# Minibinder design against a PemK/MazF family toxin

The target was a type II toxin-antitoxin system toxin of the PemK/MazF family, from Actinomycetota.

Target sequence: MGRSQPVHGGGRTRCTPSARRRGTISGTRSVVARGEVWWSESPDWGRRPVLILTRDAVADRLSAVMSALITTVHRELPTEVPLDEDDGMPRPCVVNLDNVTSEPRIHLTERITRLGPERMQHVCRALAYATGC

Starting binder, 81 residues: GPGYVSEWPTPNGRPYEPPTAEQRAVLHAAERITLAIPDPDDREEALRLLLKIIKAFRDHPGDRELDLRVIREFRDFIASL

Computed backbone of the complex, before any changes:
Amino acid sequence: MGRSQPVHGGGRTRCTPSARRRGTISGTRSVVARGEVWWSESPDWGRRPVLILTRDAVADRLSAVMSALITTVHRELPTEVPLDEDDGMPRPCVVNLDNVTSEPRIHLTERITRLGPERMQHVCRALAYATGC
Amino acid sequence: GPGYVSEWPTPNGRPYEPPTAEQRAVLHAAERITLAIPDPDDREEALRLLLKIIKAFRDHPGDRELDLRVIREFRDFIASL
Repeated sequence: MGRSQPVHGGGRTRCTPSARRRGTISGTRSVVARGEVWWSESPDWGRRPVLILTRDAVADRLSAVMSALITTVHRELPTEVPLDEDDGMPRPCVVNLDNVTSEPRIHLTERITRLGPERMQHVCRALAYATGC
Repeated sequence: GPGYVSEWPTPNGRPYEPPTAEQRAVLHAAERITLAIPDPDDREEALRLLLKIIKAFRDHPGDRELDLRVIREFRDFIASL
């Protein structure tokens, strides 16, 4: 919650100046959510999509969140979840649950999509497989 | 991996170019400063300005005037705290 303006039922006749910056600057909100796919941009690693795994209750409070890397190479492993344009991705790709990292939130620059419940159920199964659960 | 080839589209359609050592130092410093801001509203504004730096380096390589402007905006905001 940034600065909120009081609502004056016409008492002041003044409106706040246009805040186009807030309305048009996507990807800078501090809110990430489980199941969202974001661009992660790092000066050390470049620009890659990641899937947010951290539960929503804490995702906005942590400086880094648990994430799975998304790649374009599909090895047909039980730890991989295929995604495509119907999921909102810019090309066919896979979530790789063998590659889970702590992703600093400051690297998450722009949201790509949010996966539906069927995909997230597959992600949970792949993660259980990857961790031996 | 081997051979650094971007597999993903970029917003401006150009091949991804990694930041220079100088740009990397700026980004690391700005990240550290941003994360150290205790007030969450100020930290959000610093993050917004840092995103402008990232986009300037990524989308307009070689535009030194833009680089200096976005770095100055970040620096001026930090100085105002």

The site took in the target's strands and loops at W39–P49, I70–V73 and M89–C93, along with a short helix bearing I106 and H107 and the nearby T109. All structures and effects on binding described here were computed from predicted interfaces, not measured.

## Trial 1: E31->F and L51->N

Swapping E31->F and L51->N was predicted to weaken binding. In binder helix 2, E31 had touched target I106 and hydrogen-bonded to H107, a bond phenylalanine's ring cannot make. L51, in helix 3, had rested against target T109. The variant could not be placed reliably, so its contacts were unknown.

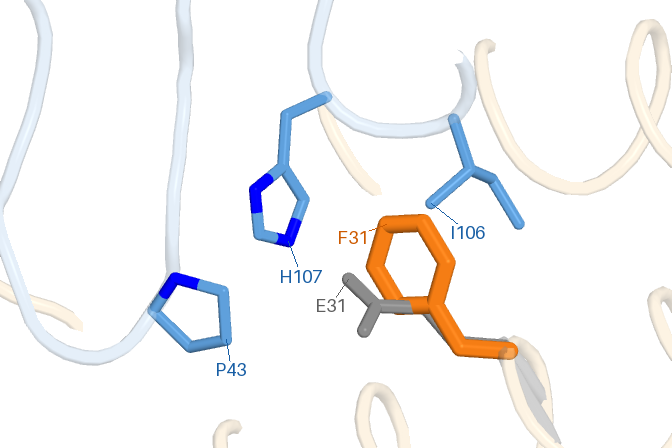
E31->F overlaid on the earlier pose near target P43, I106 and H107, with the old side chain gray, the new one orange and target residues blue. Only one of the repeated predictions is pictured each time, with dashes for its possible hydrogen bonds; only those that persist from model to model count as bonds in the text.

## Trial 2: L27->D and L47->M

L27->D with L47->M gave a poorer predicted binder. The leucines, in helices 2 and 3, had covered target P43 and I106 respectively. Putting a charge beside proline's nonpolar ring may have been costly, but there was no dependable pose to check.

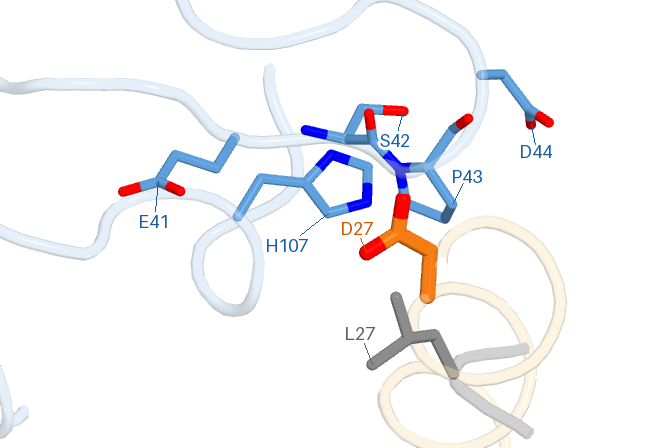
L27->D overlaid on the earlier pose near target E41–D44 and H107.

## Trial 3: E7->Y and W8->L

Predicted binding weakened with E7->Y and W8->L. E7, in helix 1, had hydrogen-bonded to target T72 and, through the backbone, to R91. The adjacent loop residue W8 had nestled among target W39, P49, I70–T72, M89–R91 and C93. Leucine probably could not fill that pocket, though the variant's placement was uncertain.

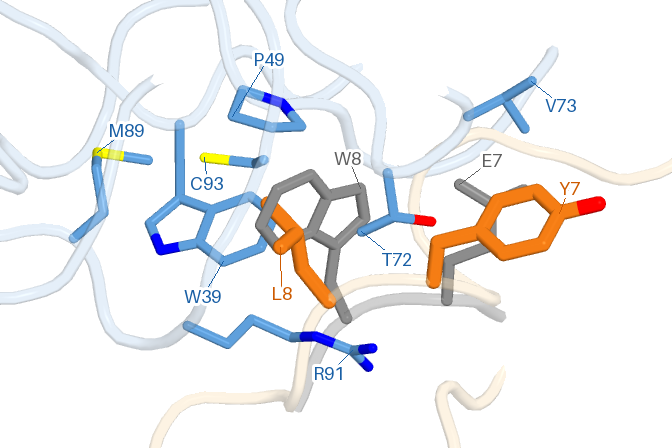
W8->L and E7->Y beside target W39, P49, T72 and R91.

## Trial 4: E7->L and L35->Q

The pair E7->L and L35->Q was predicted to weaken binding. Leucine had no polar group to offer target T72, while glutamine made a helix 2 contact with target I106 more polar. With the pose unresolved, either swap could have been responsible.

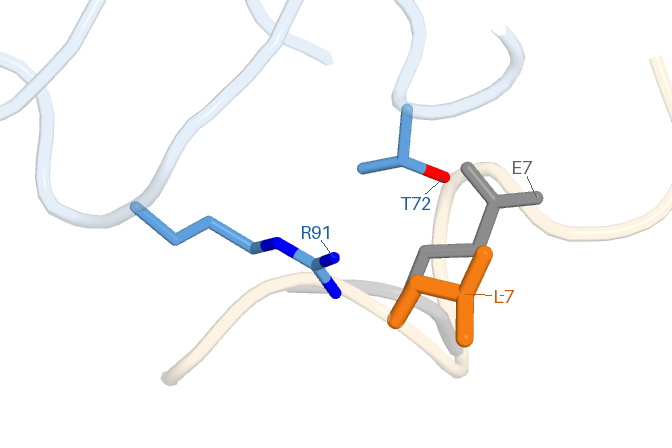
E7->L beside target T72 and R91.

## Trial 5: L27->A and L50->K

L27->A and L50->K left predicted binding about the same, and the start remained the running best. A27 gave up target P43 and only grazed W45, while K50 in helix 3 lost I106. As the binder shifted, its P19 and I54 met target W45 and its R48 reached I106, perhaps offsetting the losses.

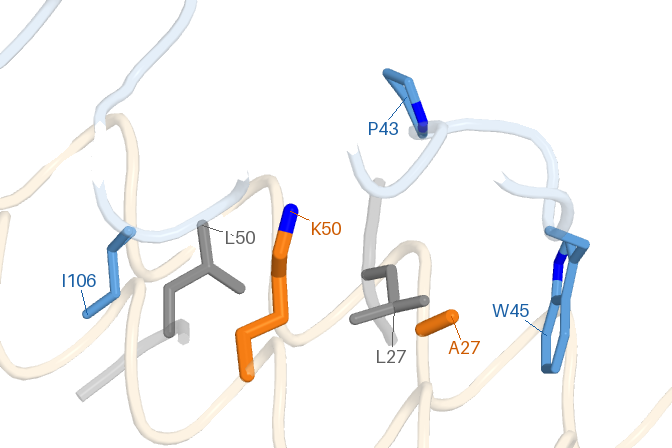
L27->A and L50->K with target P43, W45 and I106.

## Trial 6: W8->I and R58->Q

A far poorer predicted binder came from W8->I and R58->Q. Isoleucine offered the pocket much less surface than tryptophan, and neutral glutamine could not keep the salt bridge from helix 3 to target E41. Both losses may have counted, but no trustworthy pose emerged.

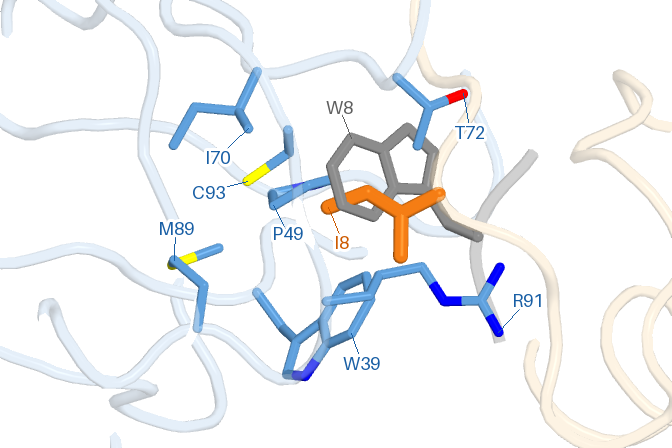
W8->I among target W39, P49, I70, M89 and C93.

## Trial 7: Y16->F and R58->M

Y16->F together with R58->M was predicted to weaken binding. The loop residue Y16, which had lain against target G46, lost only its hydroxyl. Methionine removed the charge paired with target E41, although also a possible repulsion from target R47. Where the variant sat was unclear.

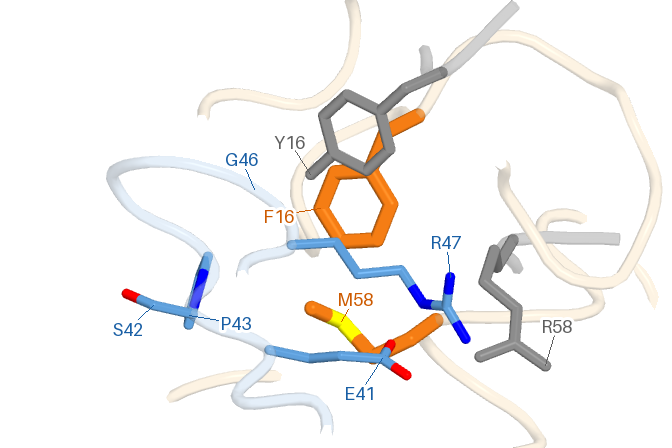
R58->M and Y16->F near target E41, G46 and R47.

## Trial 8: E7->D and L47->S

E7->D and L47->S were predicted to strengthen binding greatly, and both entered the running best. The shorter D7 kept the hydrogen bonds to target T72 and R91. S47 traded a nonpolar contact with target I106 for hydrogen bonds to R29.

The binder also moved: its E44 formed a salt bridge with target R105, its R48 and L51 met target G27, and its T34 left I106. The new polar contacts along helix 3 may explain the gain, but neither swap was tested alone.

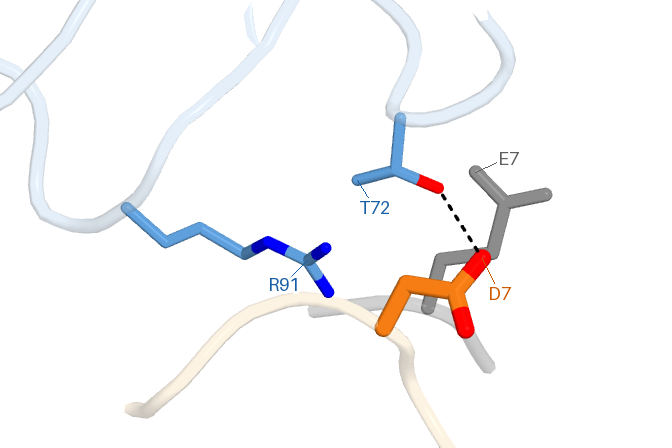
E7->D beside target T72 and R91.

## Trial 9: D7->E and E44->L

Predicted binding fell sharply with D7->E and E44->L. The restored glutamate only brushed target T72 and R91, and L44 lost the salt bridge to target R105 without finding another partner. In the shifted pose, helix 3 also lost contacts with target R29 and G27, suggesting that its recent gains were interdependent.

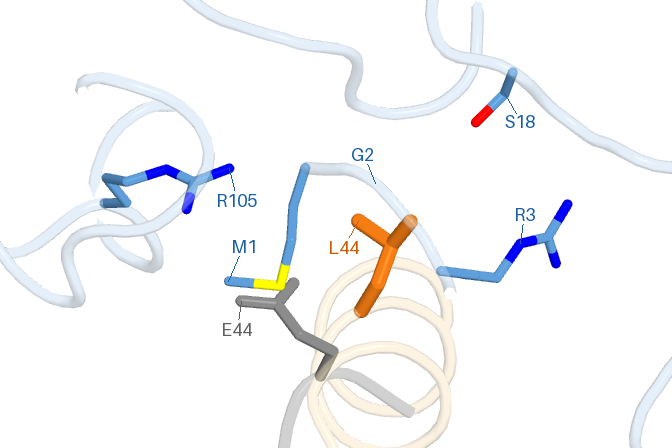
E44->L with target R105, S18 and M1–R3.

## Trial 10: R24->Q and R58->K

R24->Q plus R58->K made a much poorer predicted binder, and the running best stayed. R24, in helix 2, had leaned on target P43, while R58 now bridged both target E41 and E110. Lysine kept the charge but lacked arginine's reach and forked tip. That might matter between two acids, though the pose was too doubtful to tell.

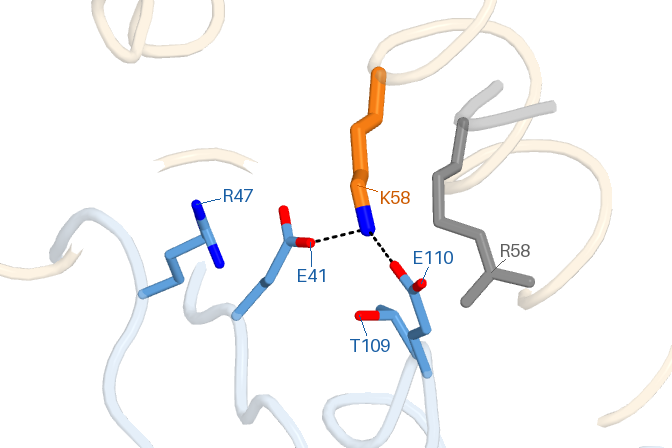
R58->K near target E41, R47, T109 and E110.

## Trial 11: W8->M and L27->V

The swaps W8->M and L27->V were predicted to weaken binding. V27 still touched target P43, but M8 no longer reached target I70, T71 or T72. Binder S6 gained a backbone hydrogen bond to target R47, apparently too little to compensate for a partly filled pocket.

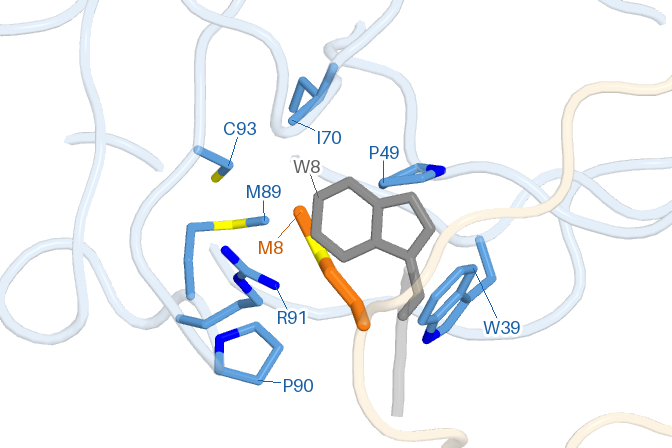
W8->M among target W39, P49, I70, M89–R91 and C93.

## Trial 12: W8->L and K55->W

With W8->L and K55->W, the design was a poorer predicted binder. L8 lost target I70, T71, M89 and C93, again suggesting an underfilled pocket. In helix 3, W55 lay against target S26 and G27, whereas lysine had touched I25 and hydrogen-bonded to the S26 backbone. The binder shifted, gaining a salt bridge from D7 to target R91 but losing the S47 bond to target R29.

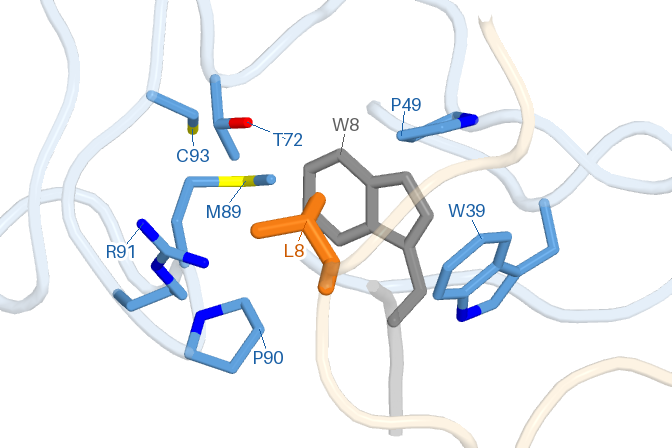
W8->L among target W39, P49, T72, M89–R91 and C93.

## Trial 13: H28->R and I54->F

H28->R and I54->F weakened predicted binding. In helix 2, R28 formed a salt bridge with target D44 but lacked histidine's contact with P43. In helix 3, F54 kept target T109 and added E41, while binder R58 lost its packing against E41. The larger ring may have crowded that arginine.

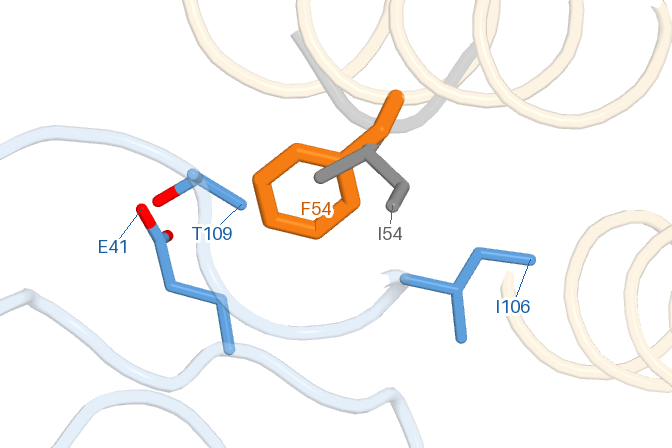
I54->F beside target E41, I106 and T109.

## Trial 14: Y16->P and L66->A

Combining Y16->P and L66->A was predicted to weaken binding. Y16 had touched target G46, and L66 in helix 4 had touched target I25; neither smaller replacement held a lasting contact. The links to target R105 and R29 from binder E44 and S47 also disappeared, so the cost may have spread beyond the swapped positions.

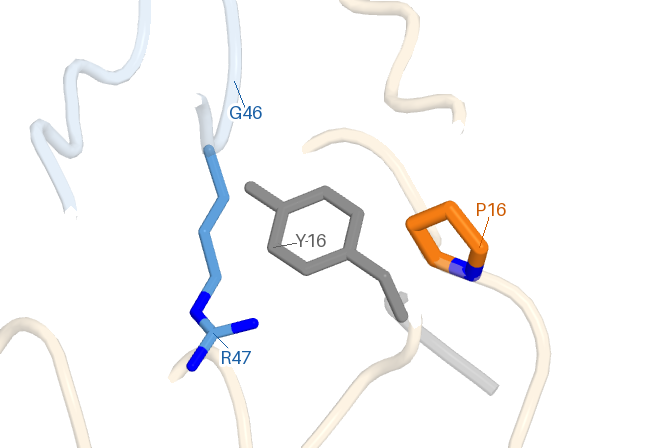
Y16->P beside target G46 and R47.

## Trial 15: L50->I and L51->T

L50->I and L51->T produced a better predicted binder, which became the running best. I50 only skimmed target I106, and the smaller T51 kept target T109 while releasing G27 and R29. The binder settled differently, bringing its I54 against target E41, but its L35, S47 and K55 lost contacts with target I106, R29 and I25 respectively. These changes, mostly losses, did not readily explain the gain.

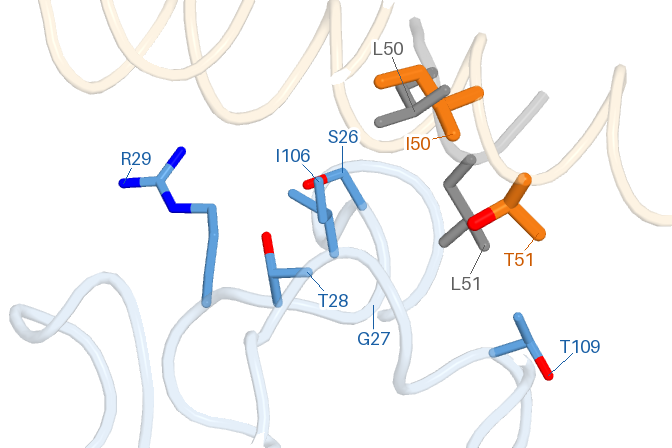
L51->T and L50->I with target S26–R29, I106 and T109.

## Trial 16: R24->H and D41->Y

R24->H with D41->Y was predicted to weaken binding greatly. H24 kept target P43 and hydrogen-bonded to D44, but binder H28 lost both of those contacts, so the histidines may have competed. In helix 3, uncharged Y41 gave up aspartate's salt bridge to target R29 and found no stable substitute.

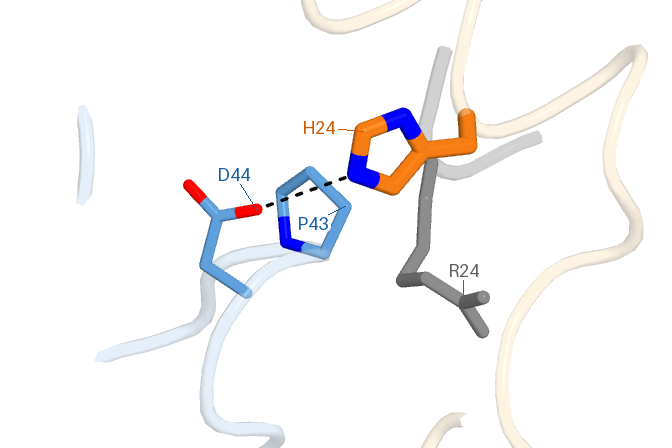
R24->H beside target P43 and D44.

## The final design and what the target wants

The best design came from trial 15 and carried E7->D, L47->S, L50->I and L51->T. It was a far better predicted binder than the start, with a confidently modelled interface.

Final sequence: GPGYVSDWPTPNGRPYEPPTAEQRAVLHAAERITLAIPDPDDREEASRLITKIIKAFRDHPGDRELDLRVIREFRDFIASL

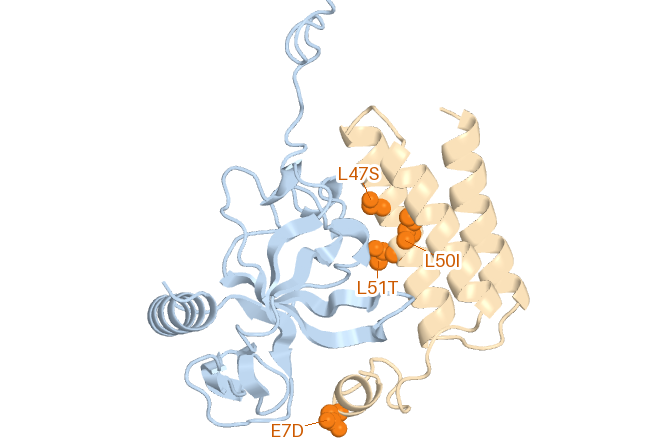
The final complex, with the target pale blue, the binder pale orange and side chains differing from the start as orange spheres.

Because every swap came in a pair, preferences at single positions remained inferences. The predictions favored tryptophan at binder position 8, filling the pocket around target W39, P49, I70 and C93, with aspartate at 7 bonding to target T72 and tyrosine at 16 against target G46. Along helix 2, they favored R24 and H28 around target P43 and D44, and E31 bonding to target H107.

On helix 3, they favored complementary charges: binder D41 for target R29, E44 for target R105, and R58 for target E41. Modest side chains suited the intervening face, with serine at 47, threonine at 51 and isoleucine at 50 and 54, and several nonpolar contacts with target I106 appeared dispensable. The predictions argued against shrinking W8, neutralizing the salt bridges, or replacing R24 or R58, even with lysine at 58.